The binder covers a patch of a UspA domain-containing protein from Bacillota where helical segments and a short loop lie beside a β-strand. This surface offers aromatic and aliphatic side chains, a few charges, and backbone groups available for hydrogen bonding.

Target sequence: MNENQSANVLVCVTDQLSCERLIRAGAALAEKYGVPVHVLSVLPEGLVSPQTSKVLQNLYDIASSLGAEMTFYFNSEPALTAAVHARQTGALHLVSGTPGADSNLFIETIKGLMPELPLSVVDADGRLFTFPAVSPAASAAAH

Starting minibinder, 65 residues: MKGIKEYLIEEVGLSERDAEMLERYLKKRGMSEEDIEEWLSFFKKLPPEQIKNFLDAVEKWFKSQ

Predicted complex (target, then binder):
């Protein structure tokens, strides 16, 4: 019973205003599961832009308005950090933005680290494309 | 009116050690006064435990230079 209280949908965002759409999509998904939404931002260590802090404040305010917990990390290991956070908080589903050049590495690394965790990618229109969870036995056949 | 360290202690709730380290970081990164003010405003919104992750990154940054 108490384990259900740790479950969540984890939304991974960056310092871009477009990430508001990710938070809202994750919150909608979390509502379907009946669990809270958690928002995670993993940013490079060398962060110095005032635009970054303004965007993070905006995203924090949005997350707060939805009752979501938002956590920030600043390091060069975003996929590893997200995987560890997801495991520590009991995430049932991970939500991320559309792949750009850098996003492909993030998504592929998460799939390798946590193949049993469903992953949805949200496009510019707000549509979700979900990579279903893969059991280790089934994924071995796909390789 | 307050210095960056005093703001971090009084308004953000950091220890003196953490506030001093973060002040040095913000100044060393070549941030303008405007940049620093935006980050201070952000830190004020965060619970102290969430700021800890940023402080960890600051410590690592100092070790890497």
């Amino acid at each position: 019973m108490n384990e259900n209280q740790s479950a969540n949908v984890l939304v991974c965002v960056t310092d871009q205003l477009s990430c508001e759409r990710l938070i809202r999509a994750g919150a909608a998904l979390a509502e379907k599961y009946g669990v809270p939404v958690h928002v995670l931002s993993v940013l490079p260590e060398g962060l110095v832009s005032p635009q970054t802090s303004k965007v993070l404040q905006n995203l924090y305010d949005i997350a707060s308005s939805l009752g979501a917990e938002m956590t920030f990390y600043f390091n060069s290991e975003p996929a590893l950090t997200a995987a560890v956070h997801a495991r520590q908080t009991g995430a049932l589903h991970l939500v991320s933005g559309t792949p750009g050049a850098d996003s492909n590495l993030f998504i592929e690394t998460i799939k390798g680290l946590m193949p049993e965790l469903p992953l949805s990618v949200v496009d510019a229109d707000g549509r979700l494309f979900t990579f279903p969870a893969v059991s280790p036995a089934a994924s071995a056949a796909a390789h | 009116m307050k210095g960056i360290k005093e703001y971090l202690i009084e308004e953000v709730g950091l220890s003196e050690r953490d506030a001093e380290m973060l002040e040095r970081y913000l100044k060393k990164r070549g941030m303008s006064e405007e940049d620093i003010e935006e980050w201070l405003s952000f830190f004020k919104k965060l619970p102290p435990e969430q700021i800890k992750n940023f402080l960890d990154a600051v410590e690592k940054w100092f070790k890497s230079q």

Every structure and outcome here comes from computational prediction, with nothing measured in a laboratory. Each candidate is made from the incumbent, the best design so far. Target residues are labelled as such, and all others belong to the binder.

## Candidate 1: F42Y+K60R

F42, in helix 3, rests against target L56, Q57 and F72, while K60, in helix 4, grazes target E45. The variant's predicted binding underperforms the incumbent's. No reliable arrangement of the complex emerges, so contacts cannot show which mutation is responsible.

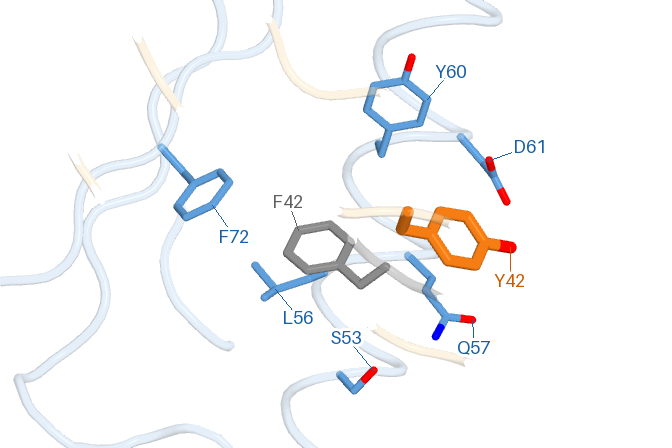
F42Y near target L56, Q57, Y60 and F72, with the old side chain in gray, the new one in orange and target residues in blue. Here and below, any dashes link polar atoms that lie close in one sampled model; the text follows the consensus of the predictions, so the two can differ.

## Candidate 2: Q50N+K60R

In helix 4, Q50 lies against target T71 and K60 just reaches target E45. In simulations of the complex, the variant is predicted to bind more favorably than the incumbent, and it replaces that design. N50 hydrogen-bonds to the backbone of target M70 and F72. R60 forms a salt bridge with target E45 and a hydrogen bond to the backbone of target F74. Either mutation could help fasten the helix along the strand.

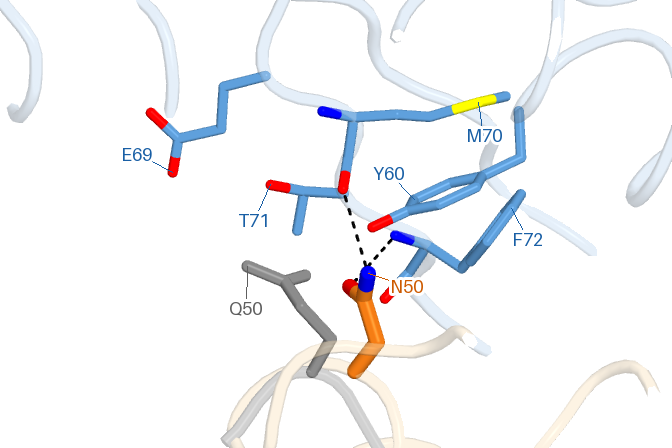
Q50N beside target M70, T71 and F72.

## Candidate 3: R29Q

R29, in helix 2, brushes target V48. Set against the incumbent, the variant is predicted to be the weaker binder. Q29 makes only glancing contact with target G46, V48 and P50, and such faint interactions do not explain the loss.

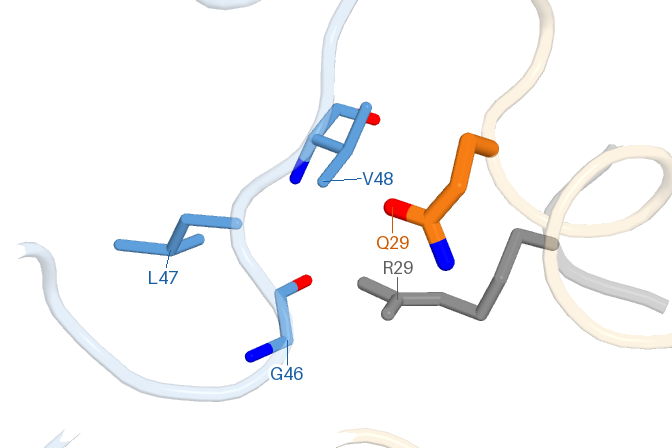
R29Q near target G46, L47 and V48.

## Candidate 4: D35E

D35, in helix 3, makes marginal contact with target P50. The variant's computed binding parallels that of the incumbent, which is retained. The longer glutamate settles against the proline ring, apparently adding little.

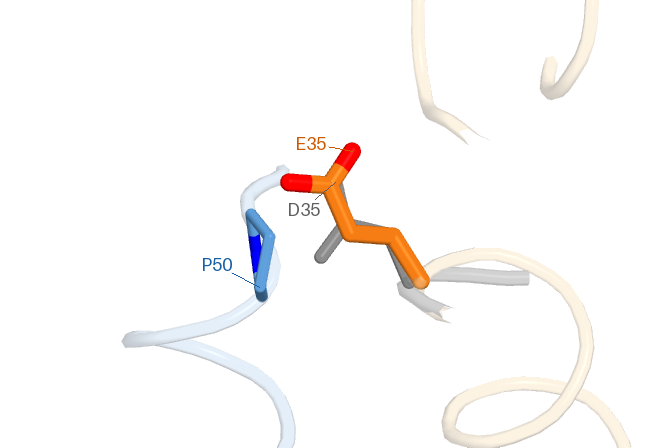
D35E next to target P50.

## Candidate 5: M31F+F54L

M31, in a loop, has no persistent target contact, while F54, in helix 4, meets target V48 and F74. The variant is expected to bind more favorably than the incumbent, and both mutations are kept. F31 lies across target S49, P50 and S53, L54 contacts target F72 and F74, and D35 gains a salt bridge with target K54. The new ring plausibly extends the buried surface, though its share of the gain is not isolated.

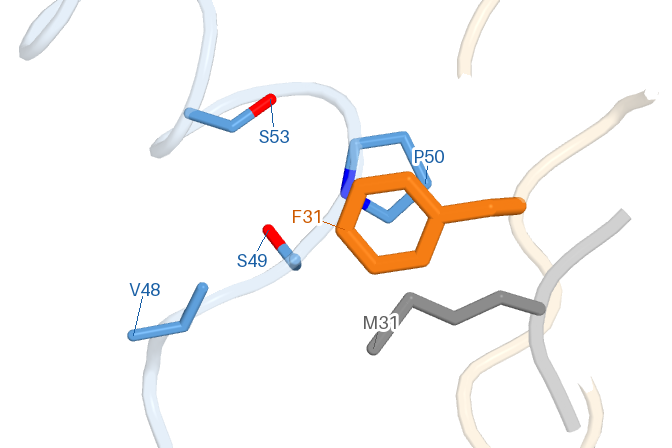
M31F with target V48, S49, P50 and S53.

## Candidate 6: E59K

E59, in helix 4, makes no lasting contact with the target. The variant is predicted to be the stronger binder and becomes the incumbent. K59 also stays out of contact, but the interface shifts. Y25 trades a hydrogen bond to the backbone of target V48 for one to that of target E45, R29 closes on target G46, and K45 loses its salt bridge with target D61. The charge reversal presumably acts indirectly, by a route the contacts do not reveal.

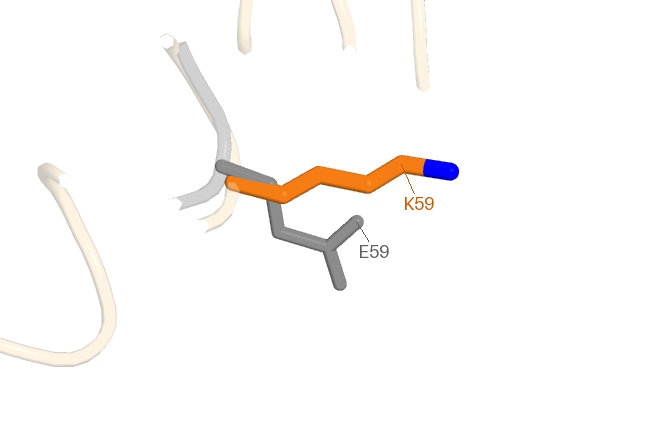
E59K, with the old binder laid onto the new pose and no target residue close enough to draw.

## Candidate 7: R29Q+E49G

R29 now hydrogen-bonds to the backbone of target G46 and V48, and E49, in helix 4, skims target T71. Predicted binding parallels the incumbent's, and neither mutation is adopted. G49 is out of contact, but Q29 preserves the backbone bonds, suggesting that a long neutral donor can stand in for arginine in this setting.

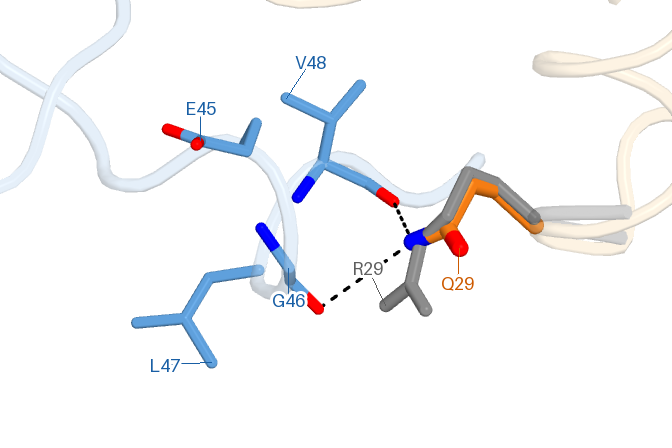
R29Q alongside target E45, G46, L47 and V48.

## Candidate 8: F42Y

F42 sits among target Q57, Y60 and F72. In simulations, the variant is predicted to bind far less favorably than the incumbent, and its placement on the target is uncertain. The only difference is a hydroxyl group, which probably crowds this largely aromatic site or is buried without a hydrogen-bond partner.

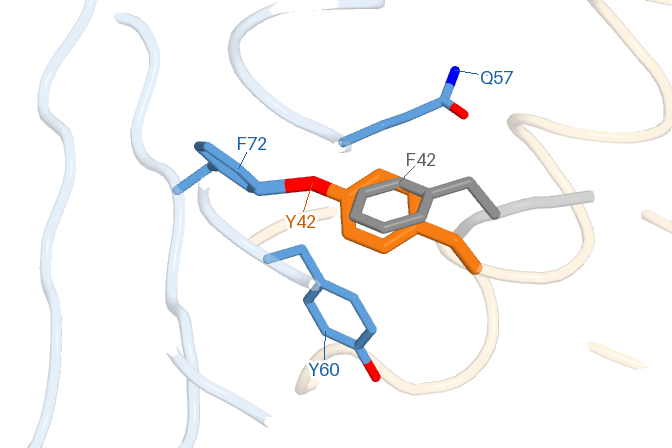
F42Y among target Q57, Y60 and F72.

## Candidate 9: R29H+N50Y

Both original residues hydrogen-bond to backbone, R29 at target G46 and V48, and N50 at target F72. The variant is expected to bind more weakly than the incumbent. H29 merely leans on target V48. Y50 bonds to the backbone of target M70 and covers target T71 and F72, while N53 loses its hold on target F72 and Y73. Disturbed hydrogen bonding at either site could account for the decline.

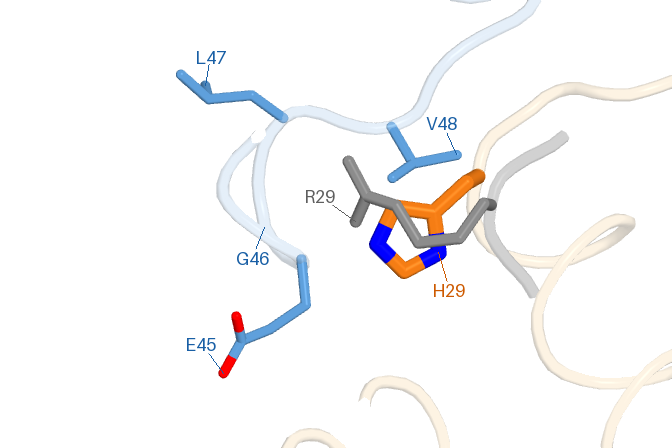
R29H facing target E45 through V48.

## Candidate 10: F43L+L54W

F43, in helix 3, and L54 both press against target F74. The variant's modelled binding underperforms the incumbent's by a wide margin. W54 still meets that ring, but L43 loses contact with the target, and Y25 changes its backbone partners. A smaller side chain at one position and a bulkier one at the other may distort the hydrophobic cluster.

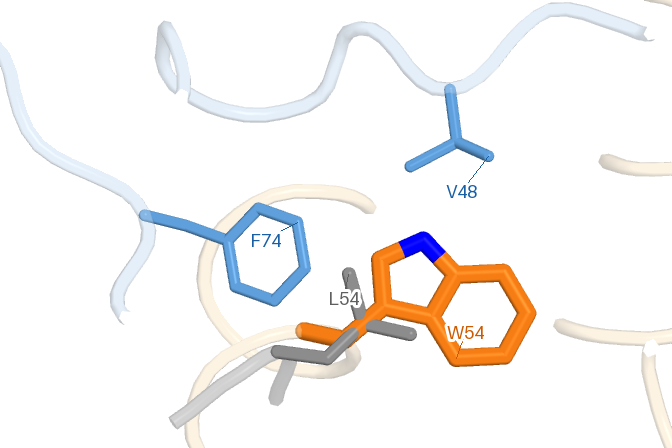
L54W near target V48 and F74.

## Candidate 11: R29H+F31M

R29 bonds to the backbone of target G46 and V48, and F31 spans target V48, S49, P50 and S53. In the computed complex, the variant binds much less favorably than the incumbent. H29 loses the hydrogen bonds, M31 reaches only target S49 and P50, and the salt bridges to target K54 disappear. The mutations likely loosen adjoining parts of the interface.

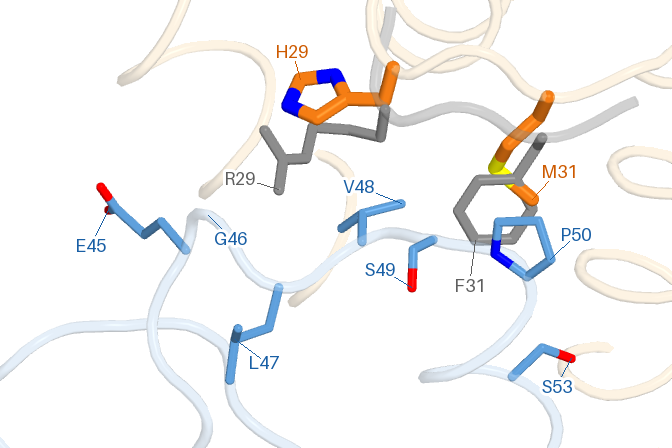
R29H and F31M with target G46, V48, S49, P50 and S53.

## Candidate 12: R29S+W39F

R29 holds the backbone of target G46 and V48, while W39, in helix 3, stretches over target S53, L56, Q57 and F74. Compared with the incumbent, the variant is predicted to be the weaker binder. S29 touches target L47 without the former hydrogen bonds, and F39 retains only target S53. Both replacements seem too small to reach all the old partners.

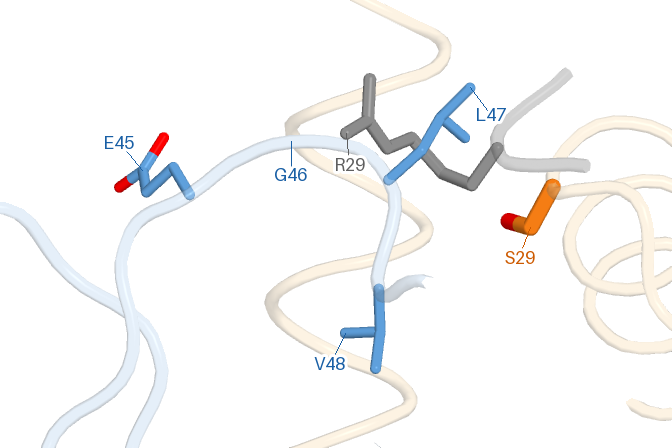
R29S beside target G46, L47 and V48.

## Candidate 13: F31M+L54H

F31 covers target V48, S49, P50 and S53, and L54 abuts target F74. The variant's predicted binding falls far short of the incumbent's. M31 gives up target V48 and S53. H54 stays against target F74, but W39 and F43 no longer touch that ring. Reduced loop coverage, a polar side chain in a hydrophobic cluster, or both may be responsible.

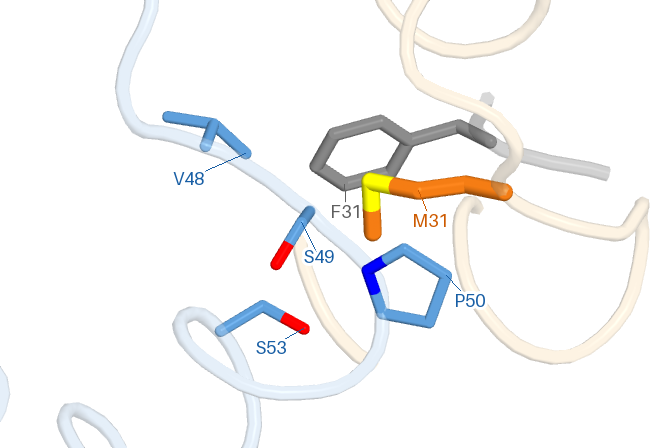
F31M near target V48, S49, P50 and S53.

## Candidate 14: R29Q

R29, only loosely engaged when candidate 3 was made, here bonds to the backbone of target G46 and V48. In the modelled complex, the variant binds about as favorably as the incumbent, which keeps its arginine. Q29 maintains those bonds, whereas it made none in candidate 3, so tolerance of glutamine appears to depend on the surrounding design.

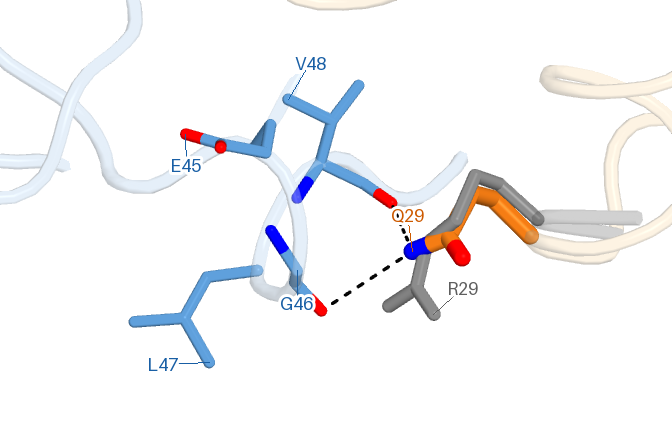
R29Q with target E45, G46, L47 and V48.

## Candidate 15: E38K+L54I

E38, in helix 3, forms a salt bridge with target K54, and L54 contacts target F74. The variant is predicted to be a much weaker binder than the incumbent. K38 only grazes target Q57, I54 remains on target F74, and contacts shift elsewhere. Replacing an attractive charge pair with like charges is a plausible cause, although β-branched isoleucine may also suit the helix less well.

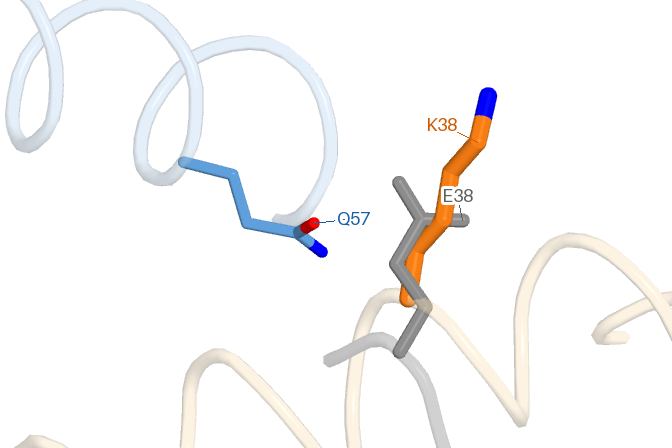
E38K near target Q57, with the old binder laid onto the new pose.

## Candidate 16: D35E

D35 now rests on target P50 and pairs with target K54. The variant's computed binding parallels the incumbent's, and aspartate stays. E35 preserves both interactions, though E38 loses its salt bridge to the same lysine. Either acid seems adequate at position 35.

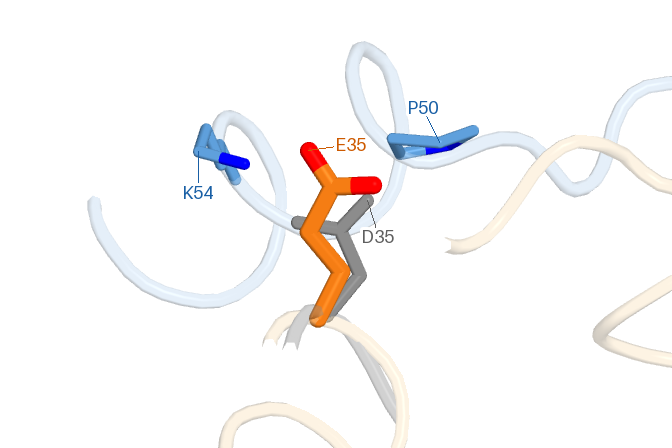
D35E with target P50 and K54.

## Candidate 17: R29N+E49G

R29 engages the backbone of target G46 and V48, and E49 lightly touches target T71. In the modelled complex, the variant binds far less favorably than the incumbent. N29 makes only faint contacts, without the hydrogen bonds, and G49 is disengaged. Candidate 7 differs solely in having Q29, so the loss traces to this position, where asparagine is probably too short to reach the backbone.

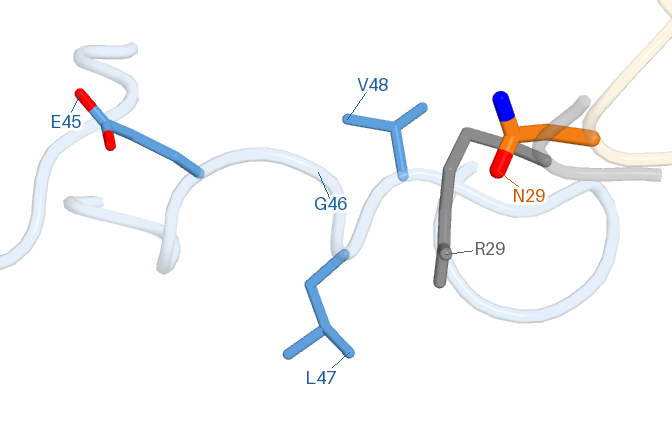
R29N opposite target E45, G46, L47 and V48.

## Candidate 18: D35W

D35 lies against target P50 while forming its salt bridge with target K54. The variant is expected to be a far weaker binder than the incumbent, and no dependable binding geometry is found. Tryptophan removes the negative charge and may also be too bulky for the site.

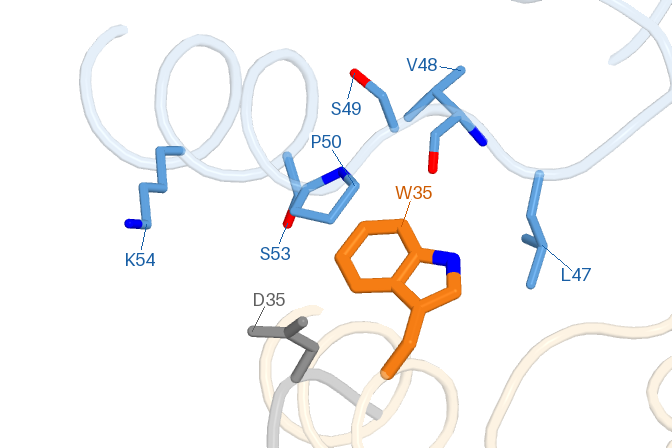
D35W near target V48, P50, S53 and K54.

## What the target asks of a binder

The best design overall is candidate 6, which carries Q50N+K60R, M31F+F54L and E59K. It is predicted to bind far better than the starting design, through a confidently modelled interface.

Final sequence: MKGIKEYLIEEVGLSERDAEMLERYLKKRGFSEEDIEEWLSFFKKLPPENIKNLLDAVKRWFKSQ

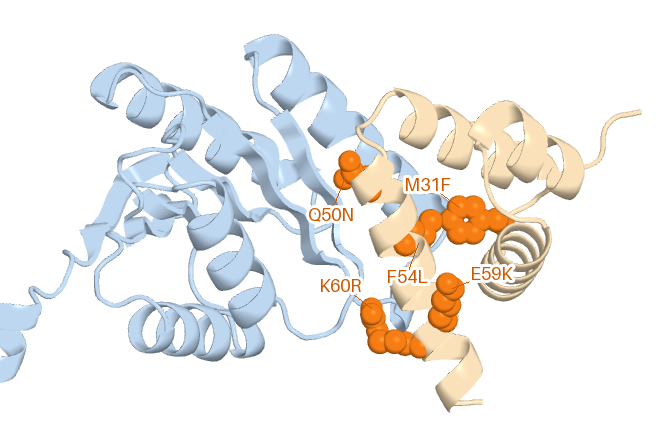
The final complex, with the target in pale blue, the binder in pale orange and side chains that differ from the start as orange spheres.

The predictions favor a hydrophobic center fitted to the target's aromatic residues. F42 and L46 meet target Y60 and F72, while W39, F43, L54 and A57 surround target F74. Beside them, F31 covers the surface around target P50. The preference for phenylalanine over tyrosine at 42 is isolated by a single mutation. Support for aromatic rings at 31 and 43, tryptophan at 39 and leucine at 54 comes only from paired mutations.

Around that center, the predictions favor polar side chains that reach the target's backbone. N50 and N53 bond to target F72, R60 to target F74, and Y25 to target E45. Position 29 calls for a long donor to reach target G46 and V48: arginine or, in the final background, glutamine. Acids at 35 and 38 complement target K54, with aspartate or glutamate serving at 35. Lysine is preferred to glutamate at 59, despite making no steady contact.

The clearest changes to avoid, on these predictions, are tyrosine at 42, tryptophan at 35 and asparagine at 29. Paired mutations also argue, less firmly, against histidine or serine at 29, tyrosine at 50, a positive charge at 38, methionine at 31, and changes of size, shape or polarity in the cluster around target F74.